User: The target is a bacterial DUF2007 domain-containing protein, possibly just one domain of it, and the binder is a nanobody.

Target sequence: MDNREVMLIDSIDKAKKDRLEKLLLKNNISYFERSKGDHGFFSKSSNRKYSIYVHIDSLERAKSILEEM

Starting nanobody: QVQLQESGGGLVQAGGSLRLSCAASGRTLFLSAMGWFRQAPGKEREFVATINWNSGNTYYTDSVKGRFTISRDNAKNTVYLQMNSLKPDDTAVYYCAADYLISPSIGGEEAYKYWGQGTQVTVSS

The predicted pose of the binder on its target:
Amino acid sequence: MDNREVMLIDSIDKAKKDRLEKLLLKNNISYFERSKGDHGFFSKSSNRKYSIYVHIDSLERAKSILEEM
Amino acid sequence: QVQLQESGGGLVQAGGSLRLSCAASGRTLFLSAMGWFRQAPGKEREFVATINWNSGNTYYTDSVKGRFTISRDNAKNTVYLQMNSLKPDDTAVYYCAADYLISPSIGGEEAYKYWGQGTQVTVSS
């Protein structure tokens, strides 16, 4: 029922995404990701970029995680 | 948690060039926005340019488009402002600014939590 999802961070690579998602889960912050990049058979997964979204009520807690890294 | 240090300011004749640098240190892994503001004597601080650290997208105020170029060096956690075709009206203290979030109001001072101390650029005729 939540219609206030906001972008936390945009266009990060997989390594940063994985590190951030582990921290969000450890702190019980719900999130979702979106991705862009080449999807073809010969595309490298390292070219994909990710955006992470959180509920607006979690934004300040999530921002604190970014500030600690 | 982020410290910003500007360098590269100085005195230059009109038509000349300068390159400003801003090095970020501290907790920099998830910085998303870095850019430049300037303040001339007796005027309010105004937006100059910013870069989205992750995407590389750049944004400029109209009066510097075509003359100034913002760029980044990921390995050094540094952004640069290449200033060409300088005019006396470009004279100001230039401030580096940064934030972990990208704001819809990318040219507003409120979009940036961290600030450097400024570097003077003086353009003489």

What is the site like?

Expert: It spans helices and strands, mixing hydrophobic and charged side chains. Numbering runs sequentially along each chain, without an antibody scheme. All structures and binding effects here are computed, not measured in a laboratory. Each round alters the incumbent, the best design so far.

User: Does L29I, in the nanobody's CDR1, make a better or a worse binder?

Expert: A worse one, by prediction. L29 packs against target K16 and M69 and makes a backbone hydrogen bond to K16. The isoleucine variant has no reliable pose. Branching so near the backbone may fit this spot poorly.

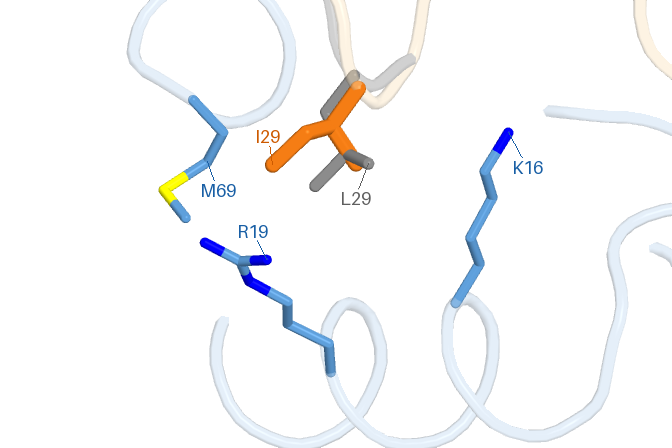
L29I beside target K16, R19 and M69, with the old side chain gray, the new one orange and target residues blue. In every panel, a dashed line is a polar contact in that particular model; the discussion ignores those that don't recur across predictions.

User: Would you expect Y100N, in CDR3, to destabilise the complex?

Expert: Yes, it is likely destabilised. Y100 lies against target L66 and E67, while the variant cannot be placed with confidence. A small polar amide probably cannot replace the ring's broad packing surface.

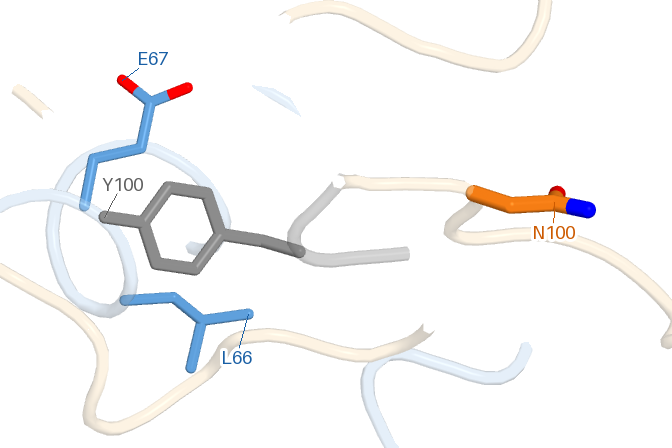
Y100N laid onto the earlier design's pose, with target L66 and E67.

User: Is D99N, next door, an improvement?

Expert: No, a predicted regression. D99 only grazes target K63, and removing its charge leaves the pose uncertain. So faint a contact does not explain the result.

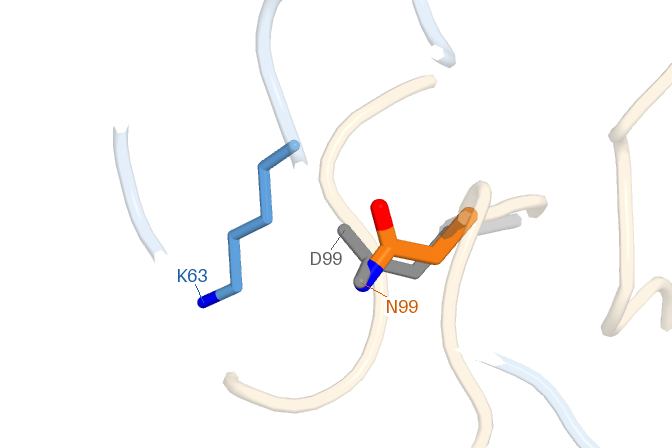
D99N near target K63.

User: Is the binder better or worse with S32I in CDR1?

Expert: Far worse, as modelled. S32 just brushes target I9, and no dependable pose emerges with isoleucine. There may be too little room for a bulkier, branched side chain.

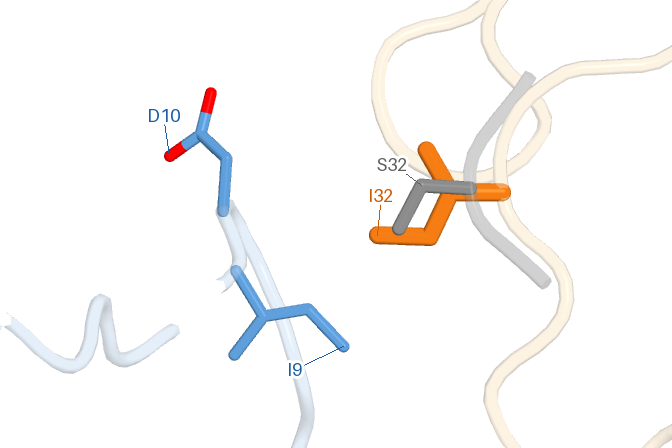
S32I with target I9 and D10.

User: Would L101W, in CDR3, destabilise the complex?

Expert: No, it is likely stabilised. Leucine packs against target L8 and K63. Tryptophan keeps both, reaches L59 and hydrogen-bonds to the backbone of M7. Its broad ring and NH donor seem to outweigh losses elsewhere: binder R27 stops packing on target E67, and binder F30 on target I9. This becomes the incumbent.

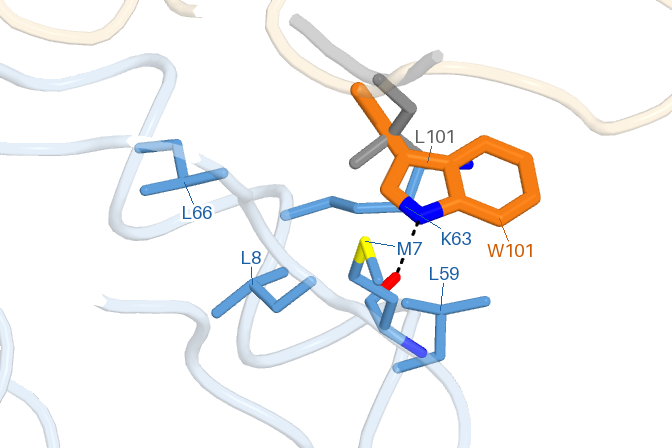
L101W among target M7, L8, L59, K63 and L66.

User: Does pairing S55D in CDR2 with Y114F in CDR3 improve binding?

Expert: No, a large regression is predicted. S55 skims target D10 and S11, Y114 skims target E67, and the variant has no trustworthy pose. Placing a negative charge near D10 could hurt, as could removing a hydroxyl near E67, but this round cannot separate them.

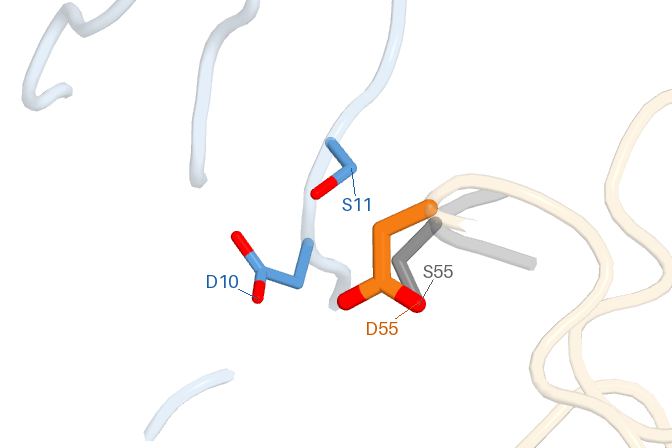
S55D beside target D10 and S11.

User: Does L29G give a better or a worse binder?

Expert: A worse one, computationally. Glycine keeps the backbone hydrogen bond to target K16 but gives up leucine's packing on K16, R19 and M69. Binder F30 and K113 gain packing on target I9 and E67 respectively, while binder N54 leaves target I12. The side chain at 29 seems to matter beyond its backbone bond.

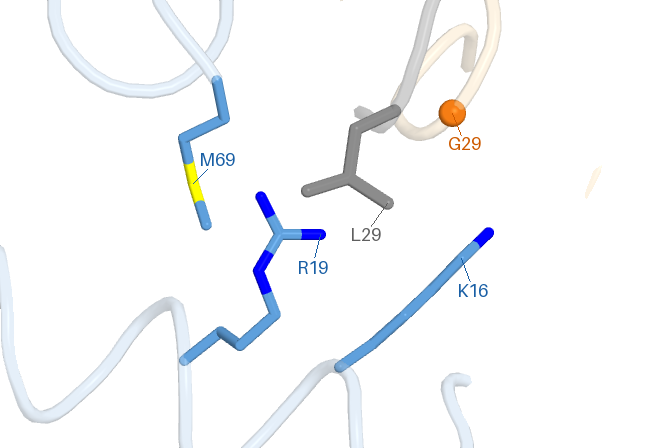
L29G with target K16, R19 and M69.

User: Would you expect R27S, in CDR1, to destabilise the complex?

Expert: No, stability likely stays about the same. Arginine packs on target E68 and M69 and hydrogen-bonds to E68's backbone. Serine keeps M69 and bonds to E67's backbone instead. Binder Q1 gains a backbone bond with target E67, while binder N52 loses its bond to target D10. The exchanges appear to balance, and the incumbent stays.

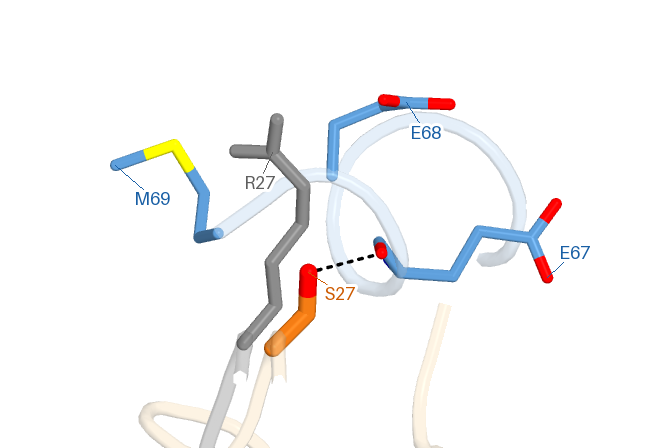
R27S beside target E67, E68 and M69.

User: Is N54T in CDR2, together with Y100N, an improvement?

Expert: No, the prediction is a large regression. N54 hydrogen-bonds to the backbone of target D10 and packs on S11 and I12, while Y100 covers target L66 and E67. With both replaced, the pose is unreliable. Y100N already hurts alone in the starting design, so threonine's share is unknown.

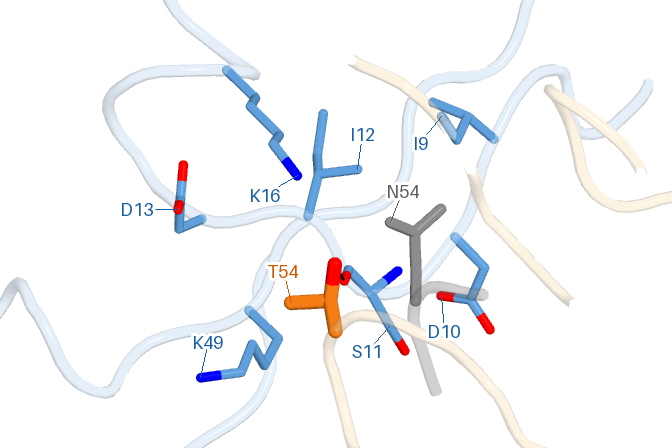
N54T with nearby target residues, including D10, S11, I12 and K49.

User: Does L29Y make the binder better or worse?

Expert: Better, according to the prediction. Tyrosine keeps leucine's backbone bond to target K16 and its packing on K16, R19 and M69, and adds a backbone-to-backbone hydrogen bond with M69. Binder F30 also reaches target L23. A flat ring plausibly suits the long hydrocarbon stretches of lysine and arginine. The new incumbent carries L29Y and L101W.

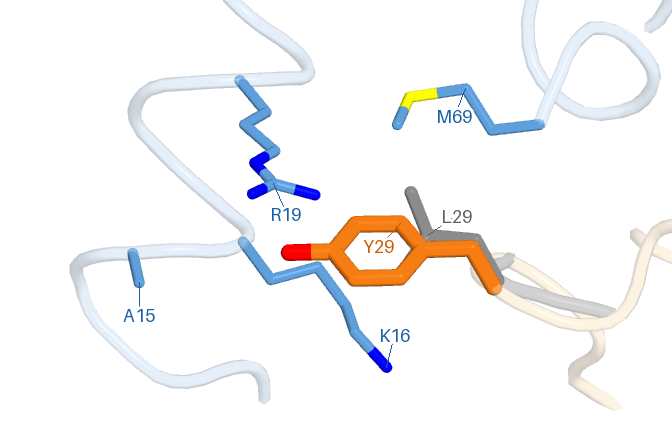
L29Y with target A15, K16, R19 and M69.

User: Would F30L, in CDR1, destabilise the complex?

Expert: Yes, likely by a wide margin. F30 nestles among target K16, L20, L23, L66 and M69, and with leucine no convincing pose is found. Leucine is hydrophobic too, so the ring's size and shape probably matter.

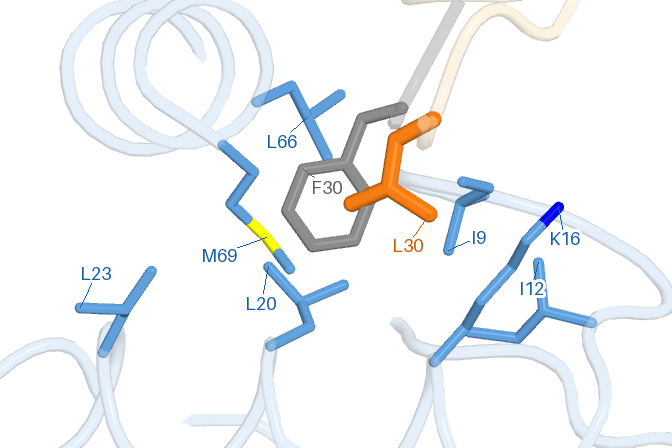
F30L among target residues including K16, L20, L23, L66 and M69.

User: Does F30G with S55D improve binding?

Expert: No, it is a large predicted regression. Glycine removes the ring from that hydrophobic cluster, aspartate replaces a serine that hardly meets target S11, and the binder's placement becomes uncertain. The missing ring is the likelier cause, though neither substitution is isolated.

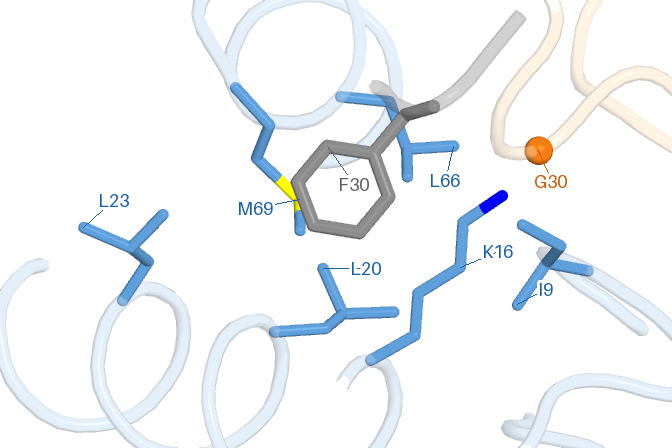
F30G with target I9, K16, L20, L23, L66 and M69.

User: Do Y29L and W101Y together make a better or a worse binder?

Expert: A much worse one, as computed. Returning to leucine loses the packing on target R19 and the backbone bond with M69, and binder F30 slips off target L23. Y101 still packs on target L8, L59 and K63 but lacks tryptophan's bond to the M7 backbone. Both substitutions may contribute.

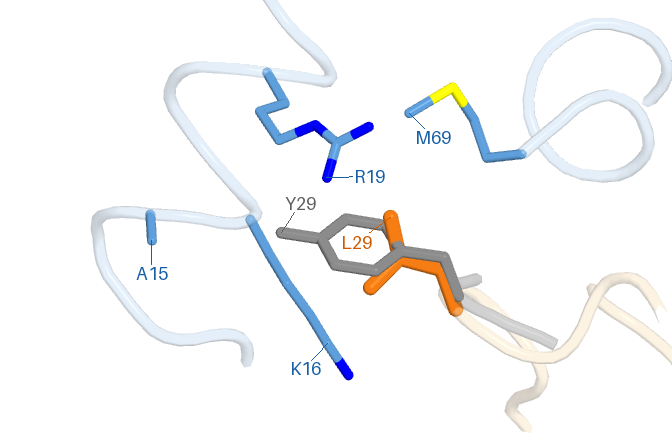
Y29L with target A15, K16, R19 and M69.

User: Would you expect F30Y plus K113L, in CDR3, to destabilise the complex?

Expert: Yes, it is likely destabilised considerably. Y30 keeps most of phenylalanine's packing, trades target L23 for I9, and hydrogen-bonds to the backbone of K16 and L20. Leucine forfeits K113's salt bridge with target E67. Binder Y114 also loses its hydrogen bond to E67, and binder N54 its packing on target I12. Either the lost charge pair or a hydroxyl in greasy surroundings could be responsible.

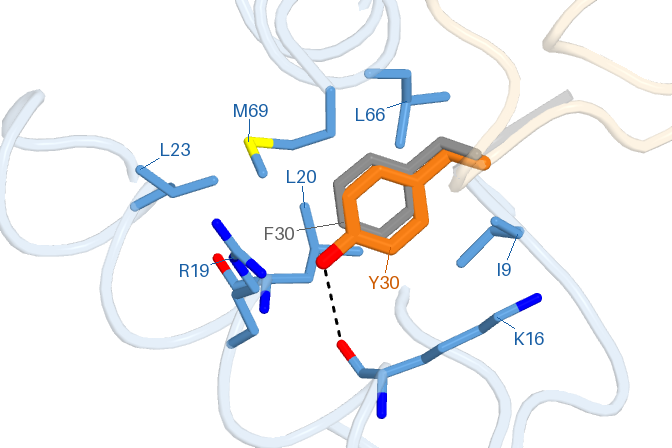
F30Y among target residues including I9, K16, L20, L23 and L66.

User: Is T28M with Y29D, both in CDR1, an improvement?

Expert: No, a large regression is expected. T28 grazes target M69, whereas methionine makes no lasting contact. D29 keeps the backbone bond to target K16 and forms a salt bridge with R19, but loses tyrosine's packing and its bond with M69. Binder F30 shifts from target L23 to I9, among other rearrangements. The salt bridge seemingly cannot replace the ring, although T28M may share the blame.

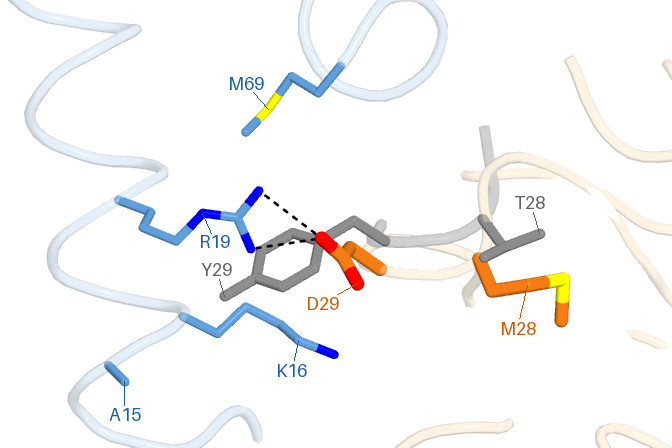
Y29D and T28M with target A15, K16, R19 and M69.

User: Is the binder better or worse with F30I?

Expert: Far worse, in the prediction. The nanobody adopts a different pose, where I30 merely brushes target R34 instead of sitting among L20, L23, L66 and M69. As with leucine, an aliphatic side chain appears unable to anchor the loop there.

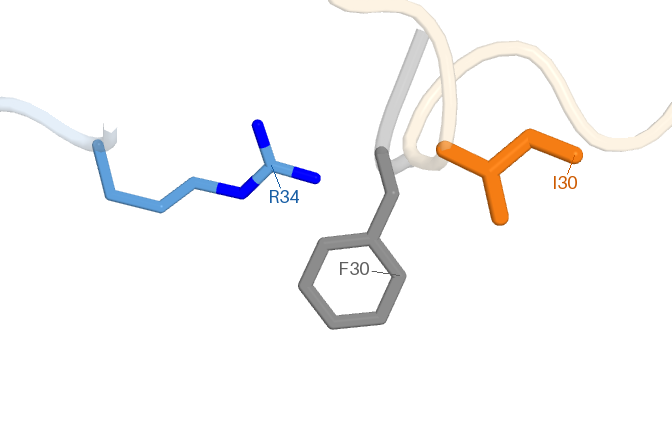
F30I near target R34, with the old binder laid onto the new pose.

User: Would D99N combined with I102Y, both in CDR3, destabilise the complex?

Expert: No, it is likely stabilised. Position 99 has no persistent target contact before or after. I102 has none either, but Y102 packs on target M7 and makes a backbone-to-backbone hydrogen bond with L8. Binder W101 gives up target L59 and its M7 bond while gaining L66 and E67, and binder F30 loses target K16. The new contacts point toward tyrosine, especially as D99N hurts the starting design, but I102Y is never tried alone. Both substitutions enter the incumbent.

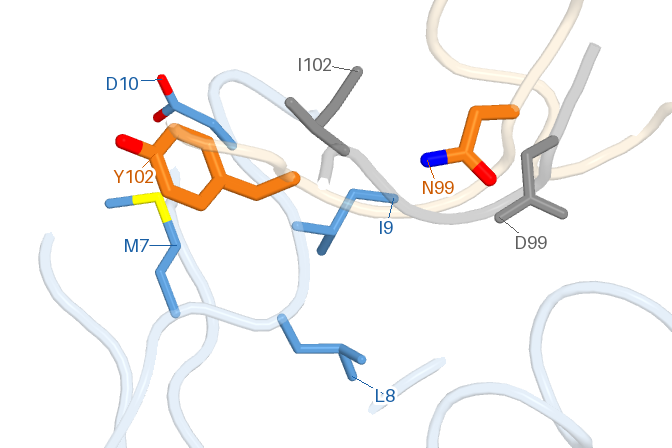
I102Y and D99N with target M7, L8, I9 and D10.

User: Does A33N, in CDR1, improve binding?

Expert: No, predicted binding is neither better nor worse. Neither alanine nor asparagine holds a steady contact with the target, which may explain the indifference. The incumbent stays.

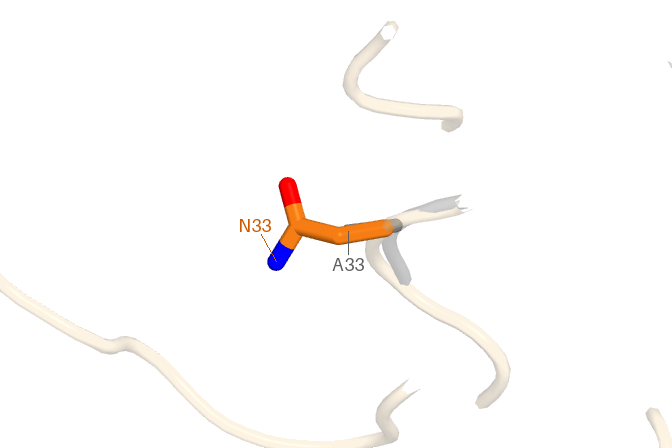
A33N, with no target residue close enough to be drawn.

User: Which design is best overall?

Expert: The one carrying L29Y, D99N, L101W and I102Y. It is predicted to bind far better than the start, with a confidently modelled interface.

Final nanobody: QVQLQESGGGLVQAGGSLRLSCAASGRTYFLSAMGWFRQAPGKEREFVATINWNSGNTYYTDSVKGRFTISRDNAKNTVYLQMNSLKPDDTAVYYCAANYWYSPSIGGEEAYKYWGQGTQVTVSS

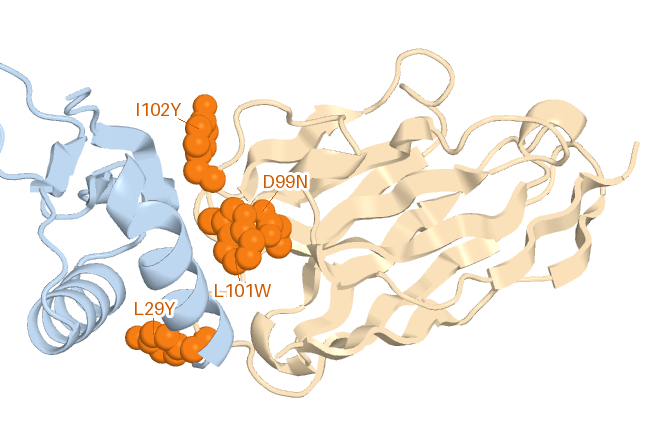
The whole final complex, with the target pale blue, the binder pale orange and side chains that differ from the start as orange spheres.

User: What does this target want from a binder?

Expert: The predictions favor aromatic rings over its hydrophobic surfaces. In CDR1, that means phenylalanine at 30 against target L20, L23, L66 and M69, and tyrosine at 29 along target K16, R19 and M69. In CDR3, it means Y100 and W101 over target L66 and E67, with W101 also reaching L8 and K63. Y102 adds contact with target M7 and L8, though it is supported only alongside N99.

Polar contacts complete the modelled interface: binder K113 and Y114 engage target E67, and binder N54 bonds to the backbone of target D10. These look worth keeping, although they are only ever changed in pairs with other positions. Binder position 27 tolerates serine, and 33 tolerates asparagine.

The predictions argue against leucine or isoleucine at 30, glycine or isoleucine at 29, isoleucine at 32 and asparagine at 100. Aspartate at 29 or 55 is suspect, on evidence from paired substitutions only. Extra hydrogen bonds or a new salt bridge do not guarantee a predicted gain when established contacts are lost in exchange.